Editing a helical minibinder against a Chloroflexota glutaredoxin family protein

The binder covers a surface of a glutaredoxin family protein from a Chloroflexota bacterium that is formed by helical segments, neighbouring loops and part of a strand. Exposed backbone and hydrophobic side chains lie there among both acidic and basic groups.

Target sequence: MIRVRLMARPDCGLCDEALGALRRLSRRTSLDIERVDVTRDPDLLGRYLVRVPVLVVGGAELDAAGIDDAAIGRWLDEVAG

Starting binder sequence: SLEELKEELRELLRDYMKFVRKNEKKMKNGEMSKEDRKEYIRGHKEYKKLVEKLEAAIEEEEAKQ

Folding the sequences together gives this model.
């Protein structure tokens, strides 16, 4: 089980794409996916506004803008292994 | 100065939000070509870099206080 957070905002097509990629990957890998709305927390907003979508596993972060399933999968193997 | 750096950040964030709104509208309406998409992703990364650089400069200036 890999716990992955998607730092995101509402009305974000790139964030929606990243979530879709995670959901496709979860068919083959055990993932616990949490979408986090950064606009609901001032600290998150300041840290992530211009960076979303970002994937977070433990202390590792990945810029997920325009990223494909294979790249996310490789990153998950690296940070979870 | 710190005030000048903060004003630059406000302008940069305003430009970023205009950039995002334009591209998100194209995406929602199905009007984003493959080239538009590449430009959106490239621009996203460029804005991130510029904001991080400016935020670092502001932090350094604040540390002088």
């Amino acid at each position: 089980m890999i716990r992955v957070r998607l730092m995101a905002r509402p009305d974000c097509g790139l964030c929606d794409e990243a979530l879709g990629a995670l959901r496709r990957l979860s068919r083959r890998t055990s993932l616990d996916i949490e979408r986090v709305d950064v606009t609901r927390d001032p600290d998150l907003l300041g840290r992530y506004l211009v960076r979303v979508p970002v994937l977070v596993v433990g202390g590792a972060e990945l810029d997920a803008a325009g990223i494909d399933d294979a790249a996310i999968g490789r990153w998950l193997d690296e940070v979870a292994g | 100065s710190l005030e000048e750096l903060k004003e630059e950040l406000r302008e940069l964030l305003r430009d970023y939000m205009k950039f995002v709104r334009k591209n998100e509208k194209k995406m929602k309406n199905g009007e984003m070509s493959k080239e538009d998409r590449k430009e959106y992703i490239r621009g996203h990364k460029e804005y991130k870099k510029l904001v991080e650089k400016l935020e670092a400069a502001i932090e350094e200036e604040e540390a002088k206080q």

At one end of this surface are the target's loop residues Arg9, Asp11 and Cys12, followed by helical Gly13, Leu14 and Glu17. The site continues across the target's helical Leu49, Val50 and Arg51, strand residue Asp63, and loop residues Ala65 and Gly66. The binder meets it with two helices.

All structures and binding effects here are computed estimates that would need confirmation by experiment. Each design is made from and compared with the template, the best binder so far, which is initially the starting sequence. Edited positions always belong to the binder.

Design 1. Glu55, on the second helix, only grazes the target's Gly46. If Glu55 to Asp is introduced, predicted binding stays about the same. The shorter acid makes no steady contact with the target, and so marginal a position probably has little to lose. The template is unchanged.

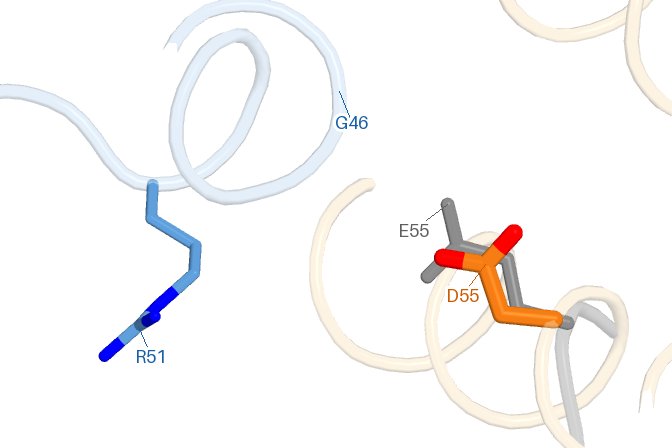
Glu55 to Asp near the target's Gly46 and Arg51, with the old side chain in gray, the new one in orange and target residues in blue. In every panel, a dashed line is a polar contact in that particular model; the description keeps to bonds found in a majority of the models.

Design 2. The edit is Arg37 to Ala, on the second helix, where the arginine forms a salt bridge with the target's Glu17. It greatly weakens predicted binding. No reliable bound arrangement emerges, so new contacts cannot be described. Alanine has neither the charge nor the reach to pair with the glutamate, which suggests that this pairing helps anchor the binder.

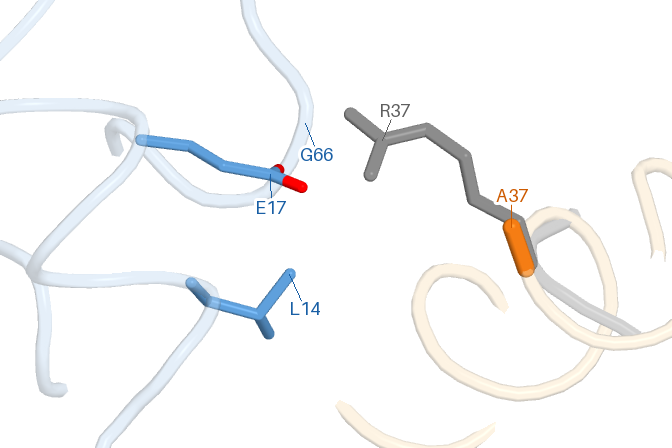
Arg37 to Ala, with the target's Leu14, Glu17 and Gly66.

Design 3. Glu24, on the first helix, rests against the target's Cys12 and hydrogen-bonds to the backbone of its Gly13. If the binder is edited by Glu24 to His, it is expected to bind far less strongly. The histidine lies against the target's Asp11 and Cys12 and bonds to its Asp16, but the Gly13 bond passes to binder Tyr40, and binder Lys48 leaves the target's Arg51. A bulky ring probably suits this turn of backbone less well than a carboxylate.

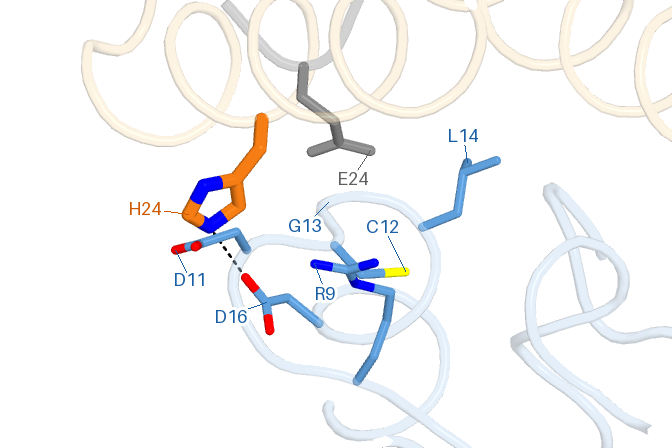
Glu24 to His, with the target's Asp11, Cys12, Gly13 and Asp16.

Design 4. Glu24 to Ala is paired with Val51 to Leu. The glutamate contacts the target's Cys12 and Gly13, and the valine, on the second helix, sits against the target's Val50. The variant shows sharply reduced predicted binding, and its placement on the target is uncertain. Alanine's side chain cannot accept a hydrogen bond and leucine adds bulk, so either edit could be responsible.

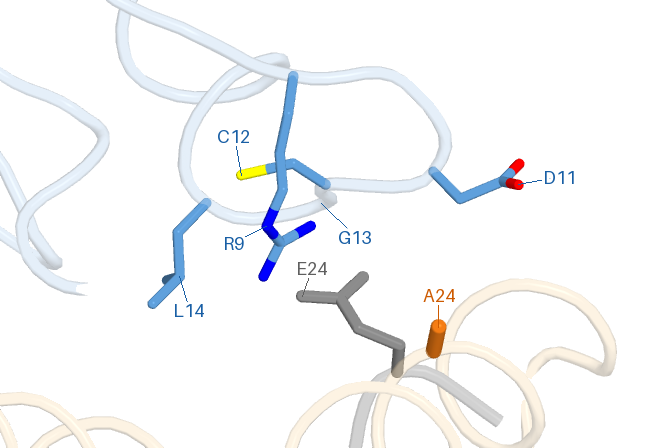
Glu24 to Ala, with the target's Arg9, Cys12 and Gly13.

Design 5. Here Glu24 to Thr and Arg37 to Asn are examined, replacing the partners of the target's Cys12 and Gly13 and of its Glu17, respectively. Predicted binding is greatly diminished. Thr24 keeps the Gly13 bond, but Asn37 scarcely reaches Glu17, and binder Tyr16 loses its hydrogen bond to the backbone of the target's Leu49. The missing salt bridge fits design 2, although losing the charge at binder position 24 may also matter.

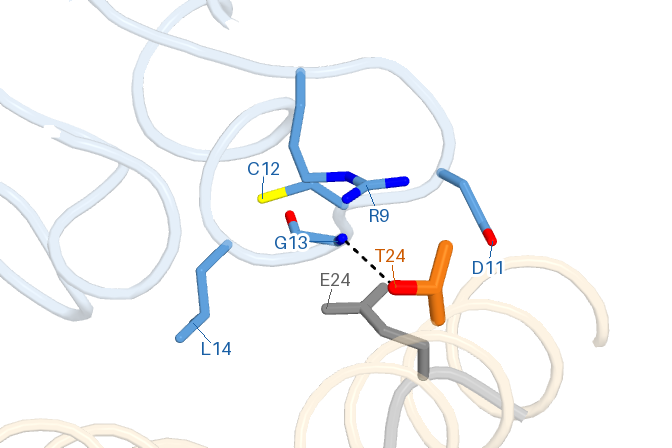
Glu24 to Thr, with the target's Asp11, Cys12 and Gly13.

Design 6. Leu13, on the first helix, lightly touches the target's Val50. If Leu13 to Asn is introduced, binding is predicted to weaken. The asparagine settles against the target's Leu49, while binder Tyr16 loses its bond to that residue's backbone. A polar amide is plausibly a poor neighbour for this hydrophobic patch.

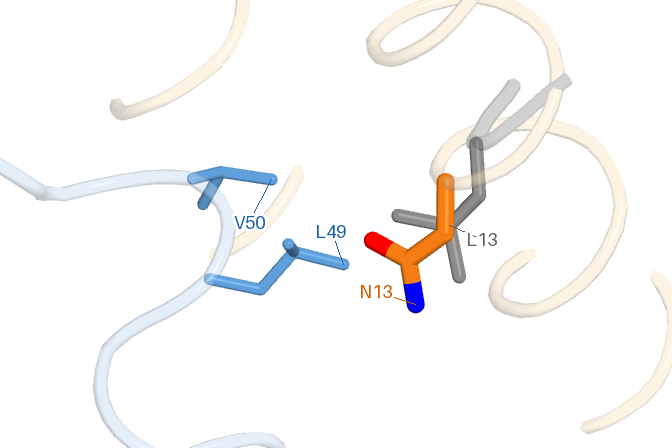
Leu13 to Asn, with the target's Leu49 and Val50.

Design 7. Glu24 to Asp shortens the acid beside the target's Cys12 and Gly13. His44 to Met replaces a second-helix residue that lies against the target's Arg51 and Ala65 and hydrogen-bonds to its Asp63. The pair improves predicted binding. Asp24 keeps the glutamate's contacts and adds a salt bridge to the target's Arg9, which binder Val20 now also touches. Met44 trades the histidine's contacts for the target's Leu14. These gains appear to outweigh the loss of binder Tyr16's backbone bond and of binder Ile41's packing on the target's Gly66, though this design cannot divide the credit. Both edits enter the template.

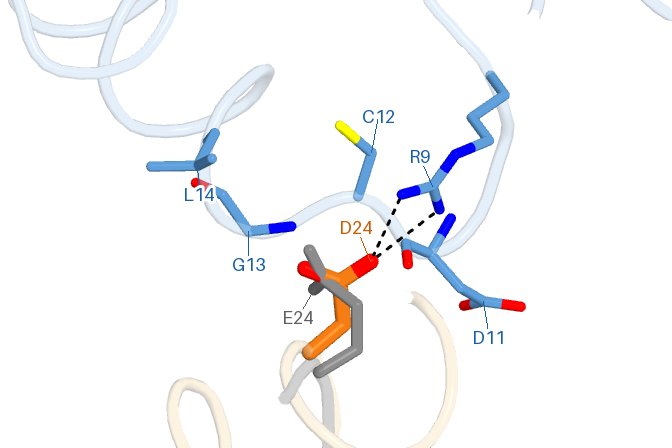
Glu24 to Asp, with the target's Arg9, Cys12 and Gly13.

Design 8. Leu13 now skims the target's Leu49 and Val50. If the binder is edited by Leu13 to Ala, it is expected to bind less strongly. Alanine makes no lasting target contact, and the return of binder Tyr16's bond to the target's Leu49 does not compensate. With design 6, this suggests that leucine's hydrophobic bulk matters, perhaps by supporting nearby binder side chains.

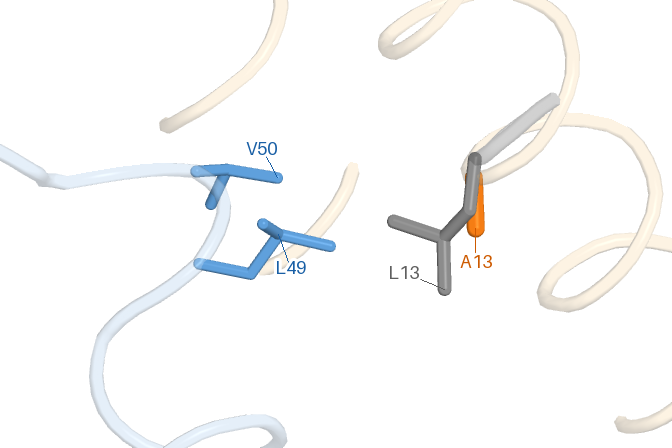
Leu13 to Ala, with the target's Leu49 and Val50.

Design 9. Ile41 to Val and Lys48 to Ala both shrink second-helix residues. The isoleucine brushes the target's Leu14, Ala65 and Gly66, while the lysine lies along the target's Val50 and like-charged Arg51 and forms a salt bridge with its Asp63. The variant shows essentially unchanged predicted binding. Val41 fits against Leu14 and Ala65, and Ala48 only grazes Val50. Closer packing or relief of charge repulsion may offset the lost bridge. Neither edit is kept.

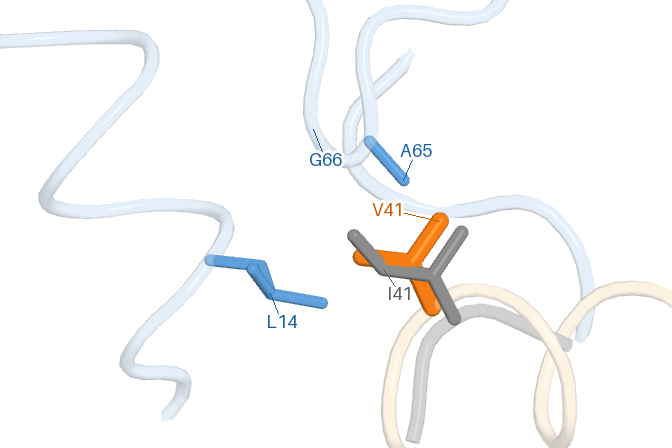
Ile41 to Val, with the target's Leu14, Ala65 and Gly66.

Design 10. Here Lys48 to Arg is examined, at the position contacting the target's Val50, Arg51 and Asp63. Predicted binding is largely unaffected. Arginine preserves the packing and salt bridge and adds a hydrogen bond to the backbone of the target's Val50. The two long basic residues seem to do much the same job, and the template retains lysine.

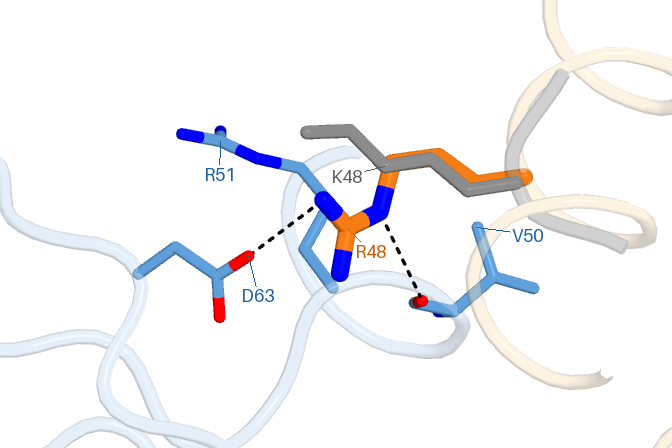
Lys48 to Arg, with the target's Val50, Arg51 and Asp63.

Design 11. Lys48 to Phe and Val51 to Leu alter residues that both touch the target's Val50, the lysine also reaching its Arg51 and Asp63. If both are introduced, binding is predicted to weaken. The new side chains still meet Val50, but the Asp63 bridge goes and binder Tyr16 no longer rests on the target's Leu49. Binder Lys28 gains a salt bridge to the target's Asp11. Since design 9 tolerates losing the Asp63 bridge, crowding by either larger residue is a likelier explanation.

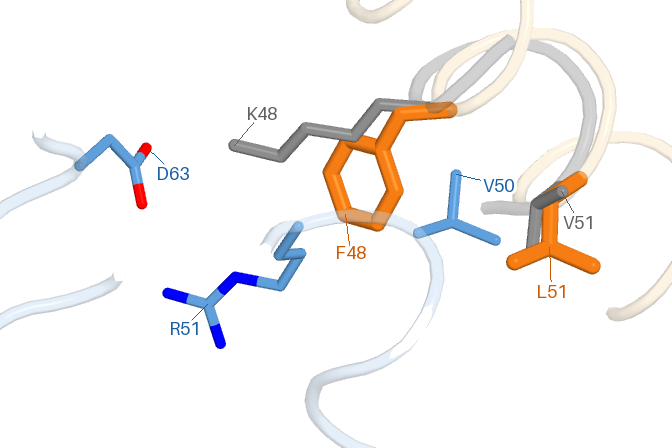
Lys48 to Phe and Val51 to Leu, with the target's Val50, Arg51 and Asp63.

Design 12. The edit is Lys53 to Ala, at a second-helix position with no steady target contact. It has little or no effect on predicted binding. Alanine also stays clear of the target, as expected outside the interface, although binder Met44 picks up a contact with the target's Ala65. The edit is not adopted.

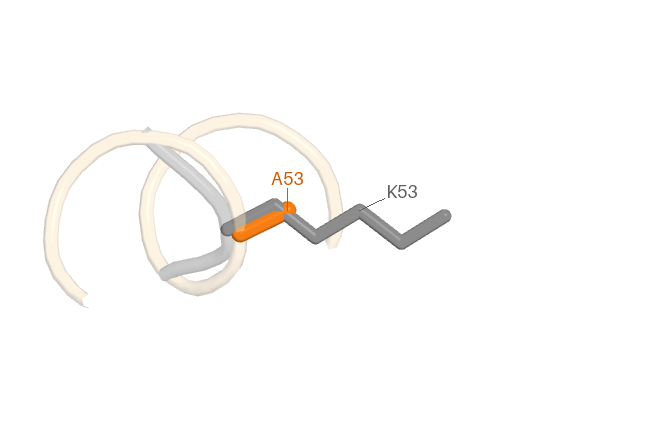
Lys53 to Ala, with no target residue near enough to be drawn.

Design 13. Asp24 to Asn is combined with Glu55 to Gly. The aspartate engages the target's Arg9, Cys12 and Gly13, while the glutamate just reaches its Gly46. So edited, the binder is expected to bind less strongly. Asn24 hydrogen-bonds to the target's Asp11 and Gly13 but loses the Arg9 bridge, and Gly55 has no steady contact. Binder Val20 and Met44 also lose their packing, though Tyr16 and Ile41 gain contacts. The missing charge is a plausible cause, but glycine may also loosen the second helix.

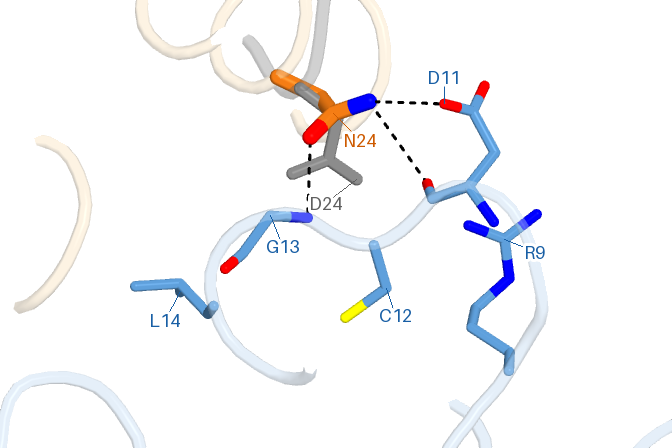
Asp24 to Asn, with the target's Arg9, Asp11 and Gly13.

Design 14. Met27 to Lys changes a first-helix residue lying across the target's Gly13, Leu14 and Glu17. It comes with Lys48 to Arg, beside the target's Val50, Arg51 and Asp63. The variant shows reduced predicted binding. Lys27 forms a salt bridge with Glu17 but abandons Leu14, while Arg48 keeps the lysine's partners and adds backbone bonds. Because Arg48 alone is neutral in design 10, Lys27 is the likely cause, suggesting that hydrophobic cover is worth more here than another charge pair.

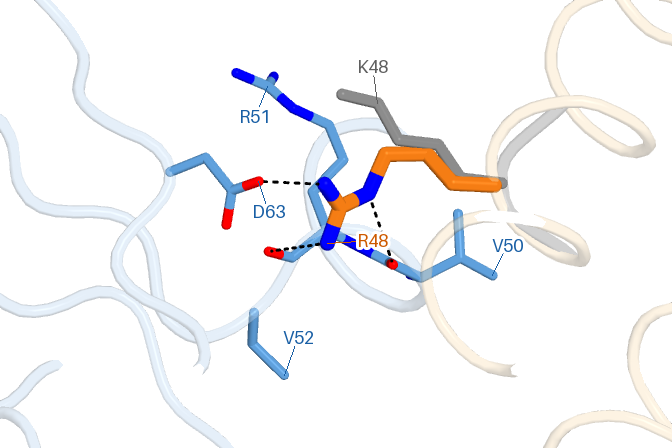
Lys48 to Arg, with the target's Val50, Arg51, Val52 and Asp63.

Design 15. Here Met44 to Val is examined, where the methionine leans on the target's Leu14. Predicted binding is enhanced. Valine only brushes the target's Leu14 and Val50, while binder Tyr16 regains its bond to the backbone of the target's Leu49. The smaller side chain may let the helices seat more comfortably, but the contacts do not fully explain the gain, since that bond also returns in designs 8 and 13. Val44 joins Asp24 in the template.

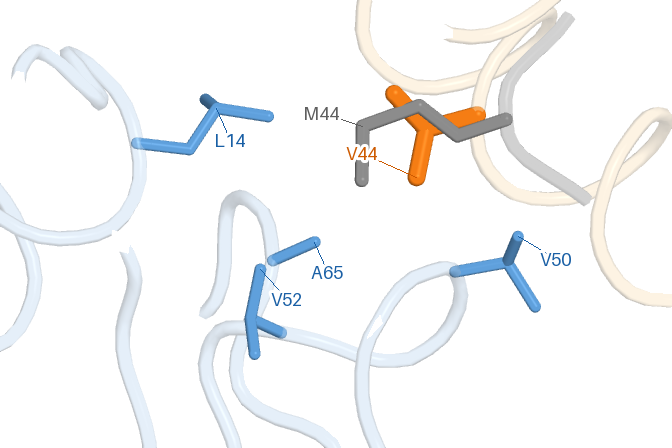
Met44 to Val, with the target's Leu14, Val50, Val52 and Ala65.

Design 16. Asp24 to Glu restores the starting residue at the position facing the target's Arg9, Cys12 and Gly13. If it is introduced, binding is predicted to weaken. Glutamate holds Cys12 and Gly13 but loses the Arg9 bridge. Binder Val20 also leaves Arg9, and binder Met27 leaves the target's Glu17. This single edit isolates the benefit of aspartate, whose shorter side chain apparently places the same charge more favorably.

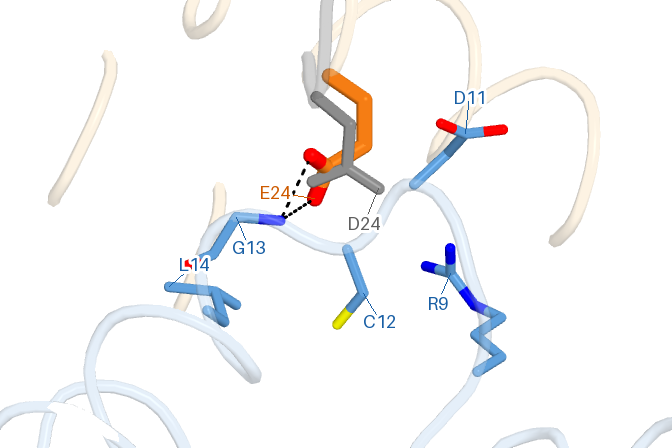
Asp24 to Glu, with the target's Arg9, Cys12 and Gly13.

Design 17. Tyr16 to Phe and Val20 to Ala both lie on the first helix. The tyrosine covers the target's Leu49 and Val50 and bonds to the Leu49 backbone, while the valine rests on its Arg9. Together the edits weaken predicted binding. Phe16 keeps the packing but lacks the bonding hydroxyl, and Ala20 hardly reaches Arg9, which binder Met17 and Tyr40 now contact. Either loss could account for the decline.

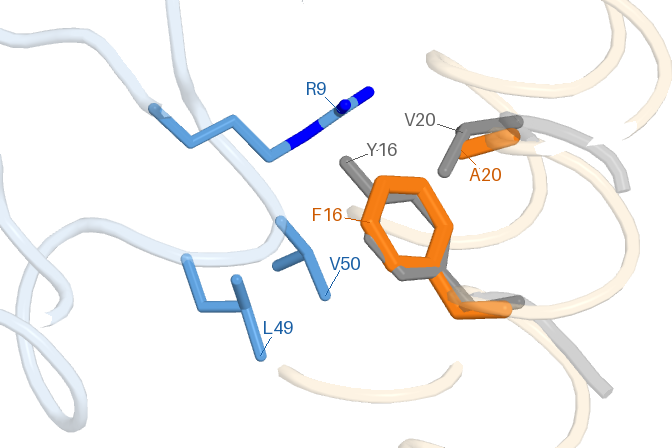
Tyr16 to Phe and Val20 to Ala, with the target's Arg9, Leu49 and Val50.

Design 18. Asp24 to Glu is combined with Arg37 to Lys, changing the salt-bridge partners of the target's Arg9 and Glu17, respectively. With these edits, the binder is expected to bind less strongly. Lys37 maintains its bridge, but Glu24 does not. Binder Val20 loses the target's Arg9, and binder Met27 loses its Leu14 and Glu17 contacts. Glu24 alone is already unfavorable in design 16, so no penalty can be assigned to the lysine.

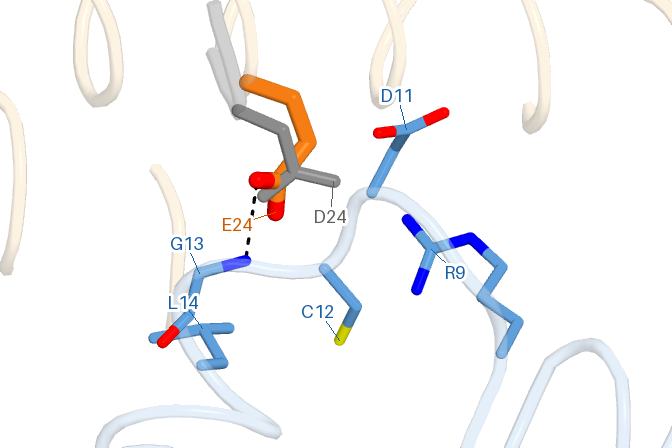
Asp24 to Glu, with the target's Arg9, Cys12, Gly13 and Leu14.

Design 19. Arg37 to His replaces the salt-bridge partner of the target's Glu17, and Val44 to Lys replaces a residue in light contact with its Leu14 and Val50. The variant shows about the same predicted binding. His37 hydrogen-bonds to Glu17 and touches Leu14. Lys44 lies against the target's Leu14 and Ala65 and bonds to the backbone of its Val50, Arg51 and Val52. Meanwhile, binder Tyr16 loses the target's Leu49, and binder Lys48 loses its salt bridge. Gains and losses may cancel, and the template stands.

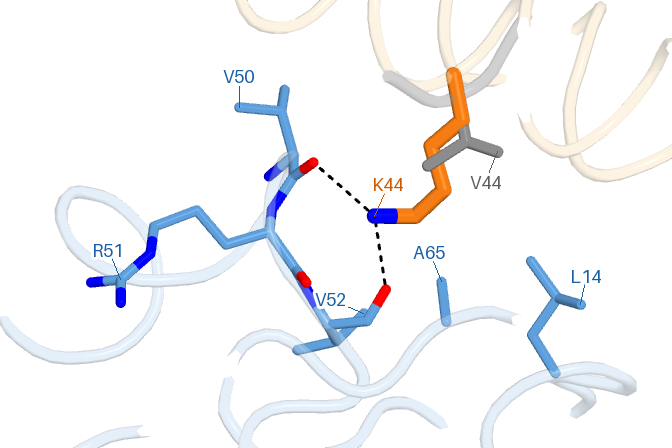
Val44 to Lys, with the target's Leu14, Val50, Arg51, Val52 and Ala65.

The best binder overall is design 15, which differs from the start by Glu24 to Asp and His44 to Val. It is predicted to bind far better than the starting sequence, and its interface is modelled with confidence.

Final binder sequence: SLEELKEELRELLRDYMKFVRKNDKKMKNGEMSKEDRKEYIRGVKEYKKLVEKLEAAIEEEEAKQ

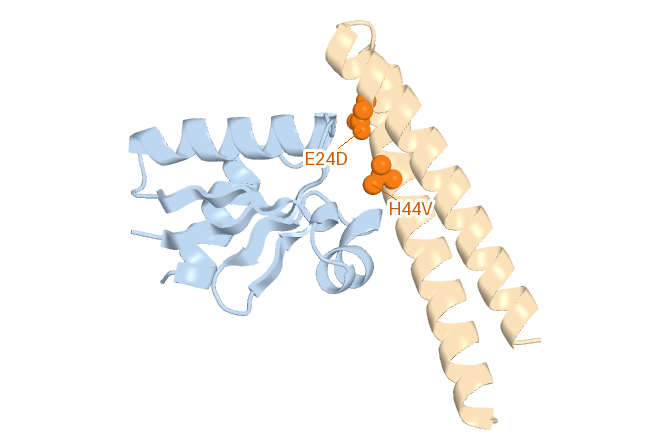
The whole final complex, with the target in pale blue, the binder in pale orange and the side chains that differ from the start as orange spheres.

For this target, the predictions favor two polar anchors with hydrophobic packing around them. Binder position 24 is best served by aspartate, which pairs with the target's Arg9 while bonding to its Gly13 backbone. Binder position 37 needs a partner for the target's Glu17. Arginine supplies one, and lysine and histidine also reach it, though only tested alongside other edits.

The favored packing puts binder Met27, Tyr40 and Ile41 on the target's Leu14, binder Val20 on its Arg9, and binder Tyr16, Met17 and Val51 on its Leu49 and Val50 patch, with binder Leu13 alongside. At binder position 44, valine is preferred to methionine, although lysine is accommodated together with His37. Binder position 48 accepts either lysine or arginine opposite the target's Asp63, and positions 53 and 55 tolerate alanine and aspartate, respectively.

The predictions argue against lengthening or neutralizing binder Asp24, leaving the target's Glu17 without a partner at binder position 37, and making binder Leu13 small or polar. With less certainty, they also disfavor a charge at binder position 27, trimming Tyr16 and Val20 together, and adding hydrophobic bulk at positions 48 and 51 together.